Reading the interface between a minibinder and a cupin domain

A proline on a target loop lies at the heart of this site, met by both helices of a 64-residue minibinder. The target is a bacterial ChrR-like cupin domain-containing protein.

Target sequence: MAKSSDDANVDLRVPVAVHVESLAWLPSPSPTVWRRTLYREGGEFGPVTSVVRYDARSAFAPHSHPEGEEILVLEGVFSDEHGDYPAGTYLLNPPGSSHKPASREGCVLFVRLRQYGGEGRLARALDTNALDWTATDNADVLERPLYAQAGFPETISLQQWRPGARVSIPGSDRPREILVLEGAVESPLGVHPATSWLRWPASSGGVELQAPGGARVYCR

Starting binder: SEGLSEEERQLASMIERFHRVFAEIVLERFRARGGRLSREDVEELQEEYRRLYRQMLLQLFDKV

Predicted complex (target, then binder):
Amino acid sequence: MAKSSDDANVDLRVPVAVHVESLAWLPSPSPTVWRRTLYREGGEFGPVTSVVRYDARSAFAPHSHPEGEEILVLEGVFSDEHGDYPAGTYLLNPPGSSHKPASREGCVLFVRLRQYGGEGRLARALDTNALDWTATDNADVLERPLYAQAGFPETISLQQWRPGARVSIPGSDRPREILVLEGAVESPLGVHPATSWLRWPASSGGVELQAPGGARVYCR
Amino acid sequence: SEGLSEEERQLASMIERFHRVFAEIVLERFRARGGRLSREDVEELQEEYRRLYRQMLLQLFDKV
């Protein structure tokens, strides 16, 4: 069992790999909403990255996200007062937005809280399954851009890595992250099947990854 | 539950559900070890309890 002494992975200087299915579903204040925390810093007002499960017919009280909320719907259908969001929907809710989340049939979400601060961020709501795959500088990699906005540092995309792909993730002044959605990714930390969450420290000089059988990934 | 606020009832329910989750973790470990827990197993479970309980309670700060 690959457990670190810090399941919240607060030390950004340490590369991490988490096989999400190895984590317990922890209860939330709502009896039908459960969480697997990947990253949490700063207790009361810190950033949180997690996988969240809504059981069928679940709802959560209305609330706001003062430093923003990012959601990728992994399974089922997530809903709020603005609509229904089936698997493959990508949402970015800017700071100060609020909603009343629910799920009639249940869902599983990848969620990032309090990591999109700053004024002027534009909201996103995308059916990623409807986006075209576009070429990249790597012939083995196609991408679907999800979010990039002038004046903000984040560049977020989905990528399809074909069998045998070798992918270099360049170093950055910010941590880099991958969520393995399909297939498996190989890294210096081992073999990471879907669903695995990987993060590399800022200024790490980058990382070399491989997907002998191919993979589909969320990249940040 | 008379005399408890809605927030207090939610917290109590969350803690109760946590202990059911952790009981399953202990039972799974017990089965994986052939129906016995060593001293090392108990110590590992104690540390796991501490980390998971903290992670669970910190979710109270996710509502704003």
């Amino acid at each position: 069992m690959a457990k670190s002494s810090d399941d919240a992975n607060v030390d950004l200087r340490v590369p991490v790999a988490v096989h999400v299915e190895s984590l317990a579903w922890l209860p939330s204040p709502s009896p039908t909403v459960w969480r697997r925390t990947l990253y949490r810093e700063g207790g009361e007002f810190g950033p949180v990255t997690s996988v969240v499960r809504y059981d069928a017919r679940s709802a959560f009280a209305p609330h706001s996200h003062p430093e923003g909320e990012e959601i990728l719907v992994l399974e089922g259908v997530f809903s709020d007062e603005h609509g229904d969001y089936p698997a493959g929907t990508y949402l970015l809710n800017p700071p100060g937005s609020s909603h009343k989340p629910a799920s009639r049939e249940g869902c599983v979400l990848f969620v990032r809280l309090r990591q999109y601060g700053g004024e002027g961020r534009l909201a996103r709501a995308l059916d990623t399954n409807a986006l075209d795959w576009t070429a990249t500088d790597n012939a083995d990699v196609l991408e679907r851009p999800l979010y990039a906005q002038a004046g903000f540092p984040e560049t977020i995309s989905l990528q399809q890595w074909r069998p045998g792909a070798r992918v270099s993730i360049p170093g950055s002044d910010r941590p880099r992250e991958i969520l393995v959605l399909e297939g498996a990714v190989e890294s210096p930390l081992g073999v990471h099947p879907a669903t695995s969450w990987l993060r590399w420290p800022a200024s790490s000089g980058g990382v070399e990854l491989q997907a002998p059988g191919g993979a589909r990934v969320y990249c940040r | 539950s008379e005399g408890l606020s809605e927030e207090e009832r939610q917290l109590a329910s969350m803690i109760e559900r946590f202990h059911r989750v952790f009981a399953e973790i202990v039972l799974e470990r017990f089965r994986a070890r052939g129906g016995r827990l060593s001293r090392e197993d108990v110590e590992e479970l104690q540390e796991e309890y501490r980390r998971l309980y903290r992670q669970m309670l910190l979710q109270l700060f996710d509502k704003v």

That proline is target P27, and binder M14, R17, F18 and M56 gather around it. Nearby, binder D62 pairs with target R35 and R40. All structures and outcomes here are computed predictions, not assay measurements. Each mutant is made from the incumbent, the best design so far, and compared with it. Residues belong to the binder unless marked as the target's.

Problem. Does L58G, in the second helix, help or hurt?

Solution. Neither, by prediction, so the incumbent stays. Glycine gives up leucine's packing against target R40 but keeps the backbone hydrogen bond to it, while R54 gains contact with target S5. The leucine side chain appears dispensable.

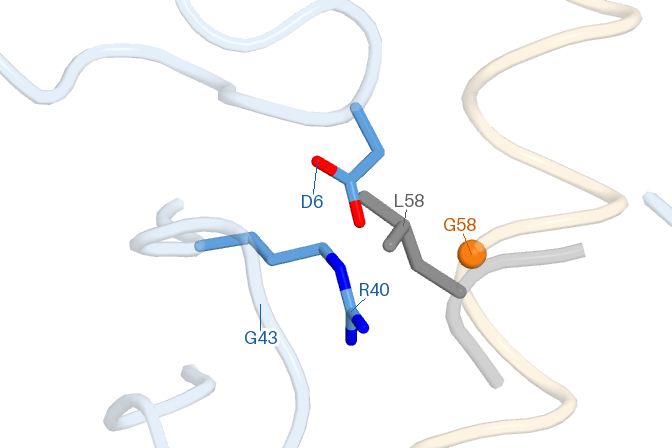
L58G near target D6, R40 and G43, with the old side chain gray, the new residue orange and target residues blue. Here and below, any dashes link polar atoms that lie close in one sampled model; the description keeps to bonds found in a majority of the models.

Problem. Would the E28K mutant be preferred over the incumbent?

Solution. Yes, it is predicted to bind better and becomes the incumbent. Neither residue at this first-helix position holds a lasting contact with the target. Elsewhere, Q59 gains packing against target S28, and the V64 backbone bonds to target H63. Any benefit of reversing the charge seems indirect.

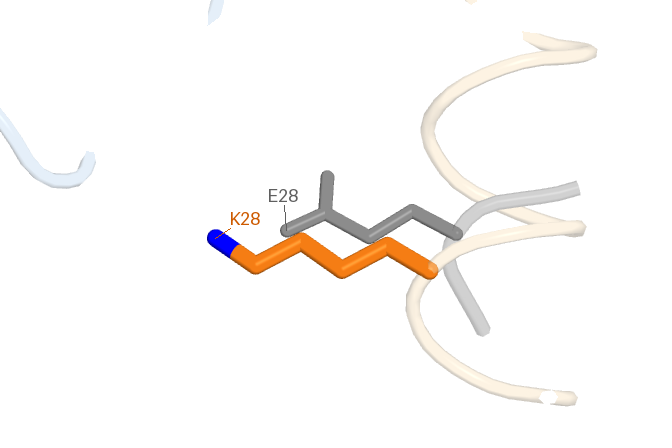
E28K, with no target residue near enough to draw.

Problem. How does V64Y, at the binder's tip, affect recognition of the target?

Solution. Predicted recognition is essentially the same, and valine stays. Valine rests against target F60 and bonds through its backbone to target H63. Tyrosine finds no stable partner, and D62 loses contact with target L113. The tip's contacts probably contribute little.

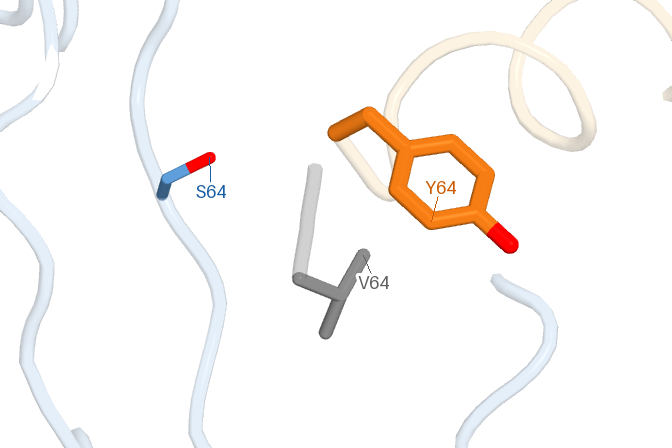
V64Y beside target S64, with the old binder laid onto the new pose.

Problem. What's the verdict on V21A, in the first helix?

Solution. Unfavourable, with far weaker predicted binding, so valine remains. It only grazes target A24, W25, L26, P27 and W34, while alanine brushes just target W25. The V64 bond to target H63 also goes. Light as its contacts are, valine may fill a space that alanine leaves open.

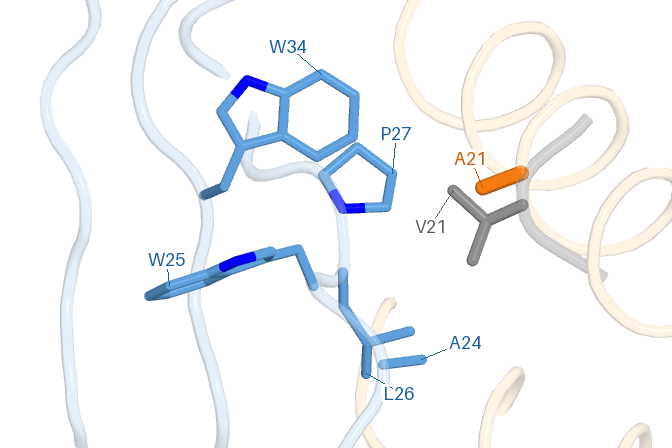
V21A among target A24, W25, L26, P27 and W34.

Problem. Would you keep or drop K63P, in the binder's tail?

Solution. Keep it; predicted binding improves, making this the incumbent. Lysine merely skims target H63 and S64, whereas proline settles against target H65 and L113 and bonds through its backbone to target R35. Target R114 gains a salt bridge with D62 and a hydrogen bond with the F61 backbone. Proline's ring may hold the tail in a shape that fits.

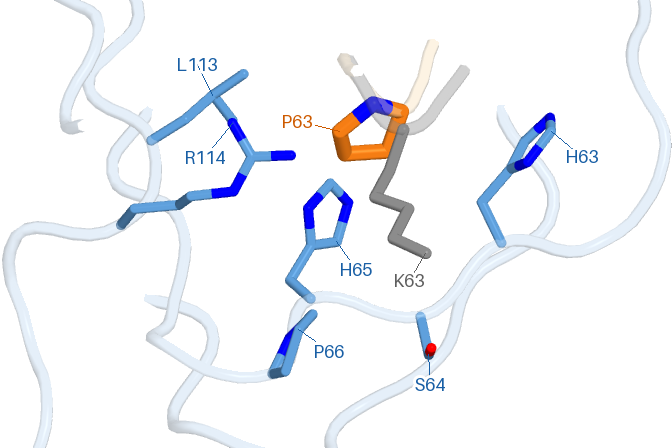
K63P with target H63, S64, H65, L113 and R114.

Problem. Does F61R, at the end of the second helix, help or hurt?

Solution. It hurts predicted binding and is set aside. Arginine still lies against target E44 and bonds to the backbone of target G42 and G43. However, target R114 loses both its bond to this position and its salt bridge with D62. The new polar contacts apparently fail to compensate.

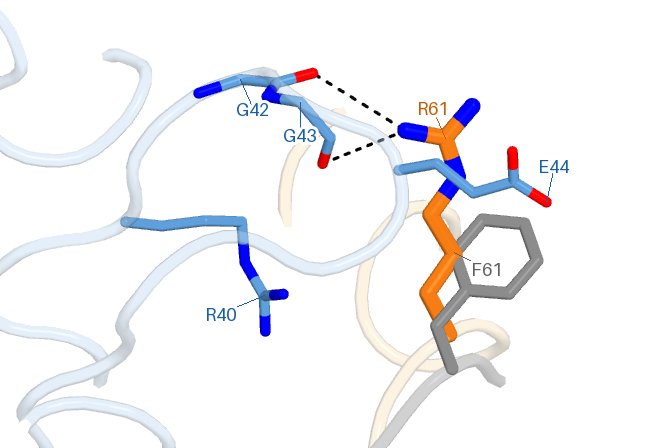
F61R with target R40, G42, G43 and E44.

Problem. Would R17Y, in the first helix, be preferred for engaging the target?

Solution. No, the incumbent is predicted to bind far better. Arginine lies along target P27, P31 and W34 and donates a hydrogen bond to the backbone of target S28. The mutant cannot be placed reliably, so its contacts are unknown. Plausibly, a rigid ring cannot copy arginine's combination of reach and bonding.

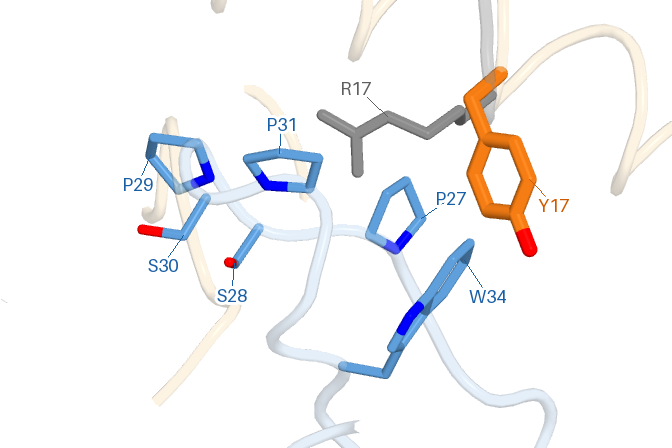
R17Y laid onto the earlier design's pose, near target P27, S28, P31 and W34.

Problem. What does Q59N, in the second helix, do to recognition?

Solution. Predicted recognition improves, and this mutant becomes the incumbent. The shorter amide keeps the bond to the backbone of target P27 and the packing against target S28 and R35, but gives up glutamine's hydrogen bond to that arginine. D62 now touches target R35 and V48, its backbone bonding to the former. Shortening the side chain may let the tail settle closer.

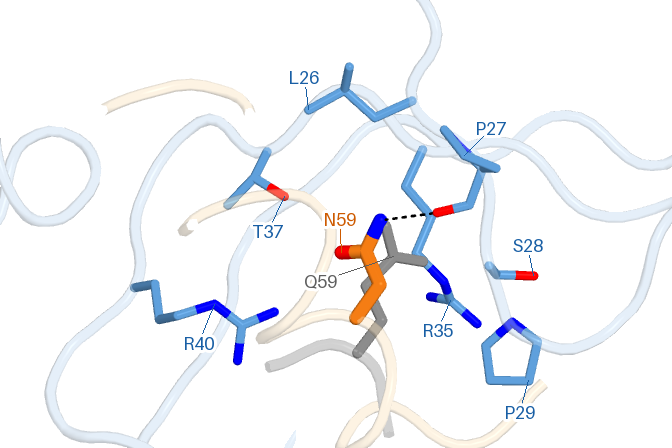
Q59N with target P27, S28, R35 and T37.

Problem. What's the verdict on Q10V, in the first helix?

Solution. Neutral. Modelled binding is about the same, so glutamine stays. Valine makes fuller contact with target P29, and R17 gains a bond to the backbone of target S30. Meanwhile N59 and D62 lose some packing, so gains and losses may cancel.

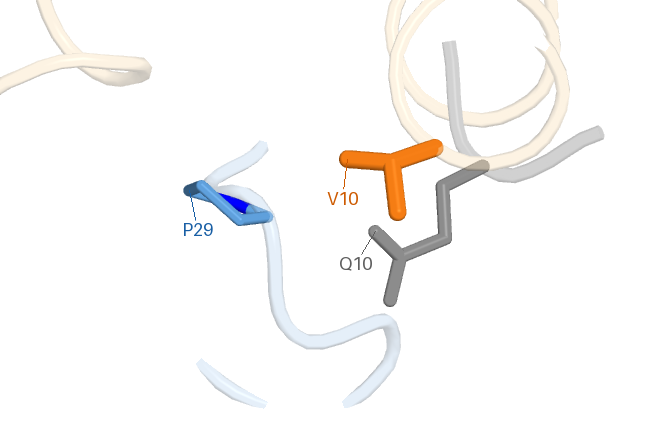
Q10V beside target P29.

Problem. Would you keep or drop the tail change D62K?

Solution. Drop it; predicted binding suffers greatly. Aspartate forms salt bridges with target R40 and R114. Lysine preserves the packing against target R35, V48 and L113 but loses those bridges, and backbone bonds from positions 61 to 63 disappear. A positive charge is probably unwelcome among these arginines.

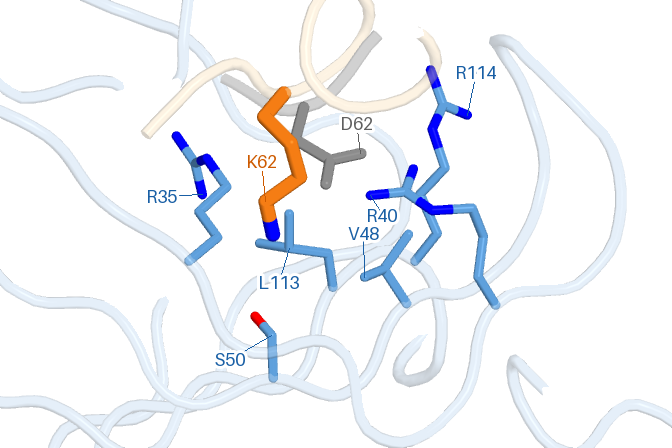
D62K among target R35, R40, V48, L113 and R114.

Problem. Does N59W help or hurt?

Solution. It hurts in the prediction, so asparagine stays. Tryptophan reaches further, to target V33, W34 and V52, but forfeits the bond to the backbone of target P27. D62 and P63 also lose their backbone bonds to target R35. The extra surface seems a poor trade for those hydrogen bonds.

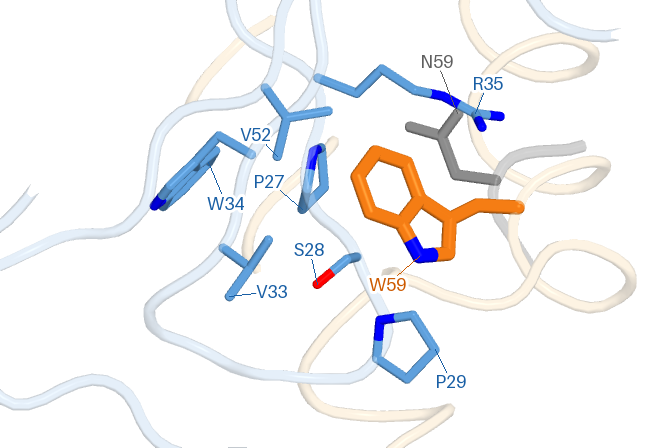
N59W with target P27, V33, W34, R35 and V52.

Problem. Would the D62Q mutant be preferred over the incumbent?

Solution. No, the incumbent is expected to bind better. Glutamine keeps the backbone bond to target R35 and adds bonds to the backbone of target E44 and G46, but a neutral amide cannot form the salt bridges. This suggests that the position needs negative charge as well as polarity.

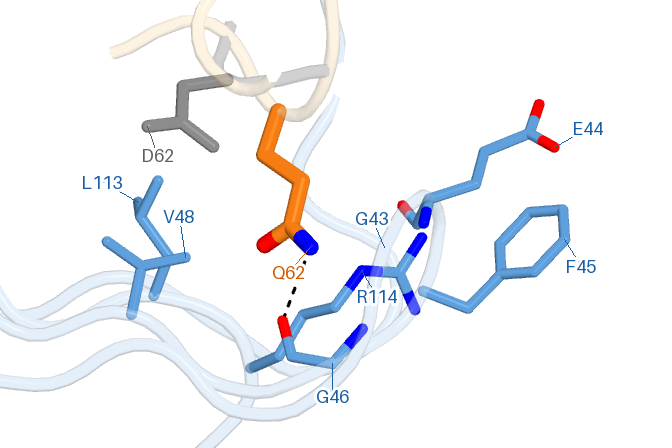
D62Q with target E44, G46, V48 and R114.

Problem. How does recognition respond to N59Y?

Solution. Predicted recognition suffers, and the incumbent stands. Tyrosine adds contact with target L26 and a hydrogen bond to target T37, yet loses the bond to target P27, while D62 loses packing against target R35 and V48. As with tryptophan, a large ring may disturb the neighbouring tail.

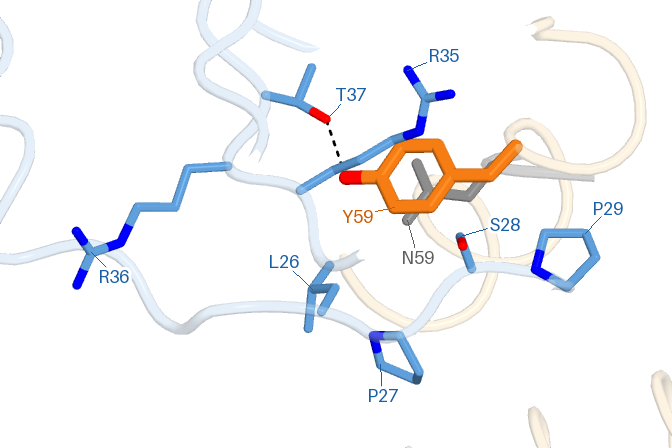
N59Y with target L26, P27, S28, R35 and T37.

Problem. What's the verdict on D62P?

Solution. Unfavourable, with much weaker computed binding, so aspartate remains. Proline makes no salt bridges and only brushes target R35 and L113, and F61 and P63 lose their backbone bonds to the target. The ring that suits position 63 here removes the charge and probably distorts the tail too.

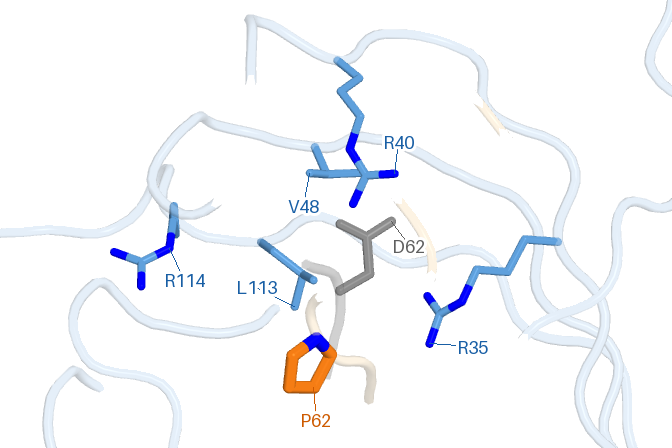
D62P among target R35, R40, V48, L113 and R114.

Problem. Would you keep or drop M56Q, in the second helix?

Solution. Drop it; predicted binding falls sharply. Glutamine touches target P27 as methionine does, and even bonds to its backbone. Yet R17 loses packing against target W34, N59 against target S28, and D62 against target R35. Nonpolar methionine may seat the helices around the proline better than an amide can.

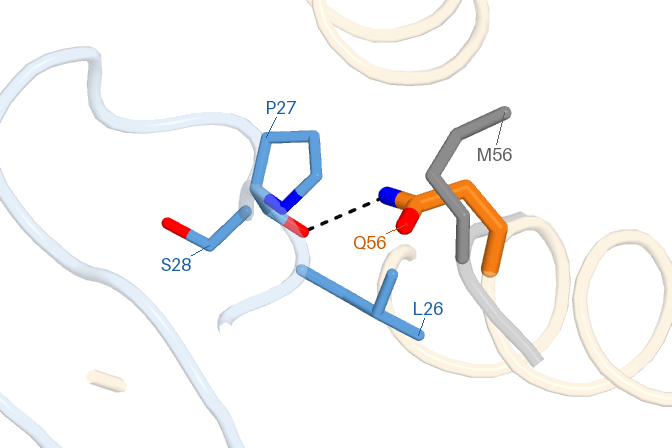
M56Q beside target L26, P27 and S28.

Problem. Does V21M help or hurt?

Solution. It hurts modelled binding, so valine stays. Methionine still only grazes target A24, W25 and L26 and no longer reaches target W34, while D62 and P63 lose some packing. A longer, flexible chain seems to fit less well than a compact, branched one.

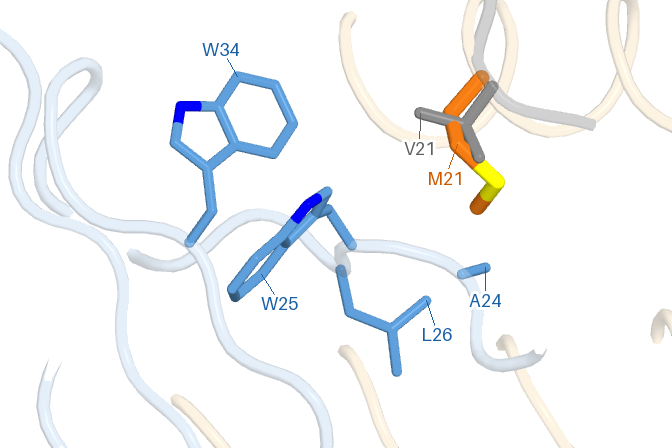
V21M with target A24, W25, L26 and W34.

Problem. Would the F61H mutant be preferred for engaging the target?

Solution. No, the incumbent has the better predicted binding. Histidine keeps contact with target E44 but loses target G43 and the backbone bond to target R114. N59 also shifts, trading its bond to target P27 for bonds to target R35 and T37. Together with F61R, this points to a preference for a nonpolar ring.

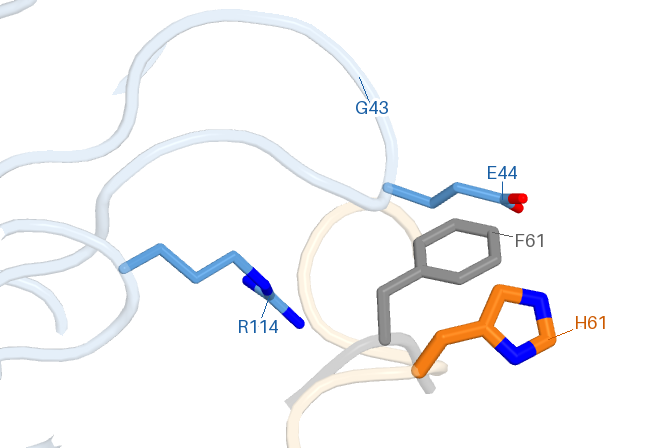
F61H with target G43, E44 and R114.

Problem. How does V21A affect recognition now that the incumbent carries P63 and N59?

Solution. Predicted recognition suffers, plainly though less severely than before, and valine is retained. Alanine again skims only target W25, and D62 loses packing against target R35 and V48. These faint local contacts do not fully explain the position's sensitivity.

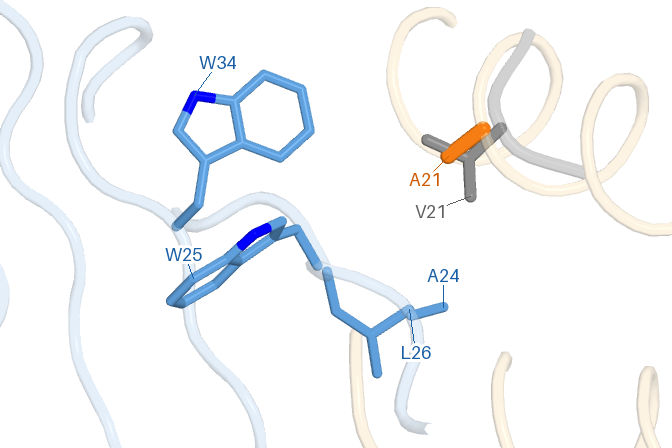
V21A with target A24, W25, L26 and W34.

The best design overall carries E28K, Q59N and K63P. Its modelled interface is confident, and it is predicted to bind far better than the start.

Final binder: SEGLSEEERQLASMIERFHRVFAEIVLKRFRARGGRLSREDVEELQEEYRRLYRQMLLNLFDPV

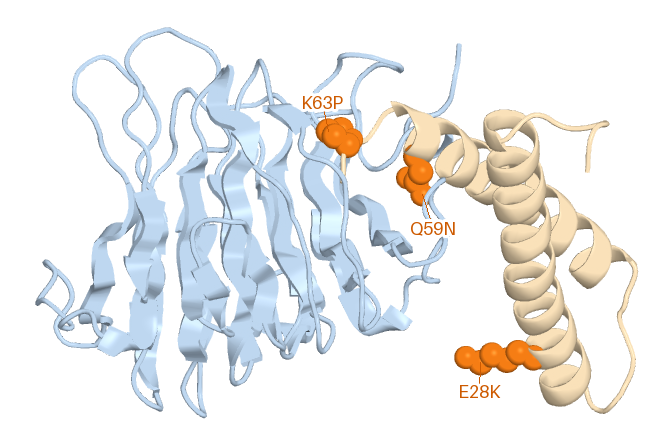
The final complex, with the target pale blue, the binder pale orange and side chains that differ from the start as orange spheres.

Around target L26 and P27, the predictions favour a largely nonpolar face, with methionine at binder position 56, compact valine at 21, and arginine at 17 to combine packing with a hydrogen bond. M14 and F18 complete that face but are untested. Toward target R35, R40 and R114, they favour a short amide at 59, phenylalanine at 61, negatively charged aspartate at 62 and proline at 63. Lysine is preferred to glutamate at 28 without any steady contact, and positions 10, 58 and 64 tolerate the changes tried.

The predictions argue against removing the charge at 62, placing bulky rings at 59 or tyrosine at 17, making 56 or 61 polar, and shrinking or lengthening 21. They favour preserving the fit around the target's proline and arginines over adding contacts at its expense.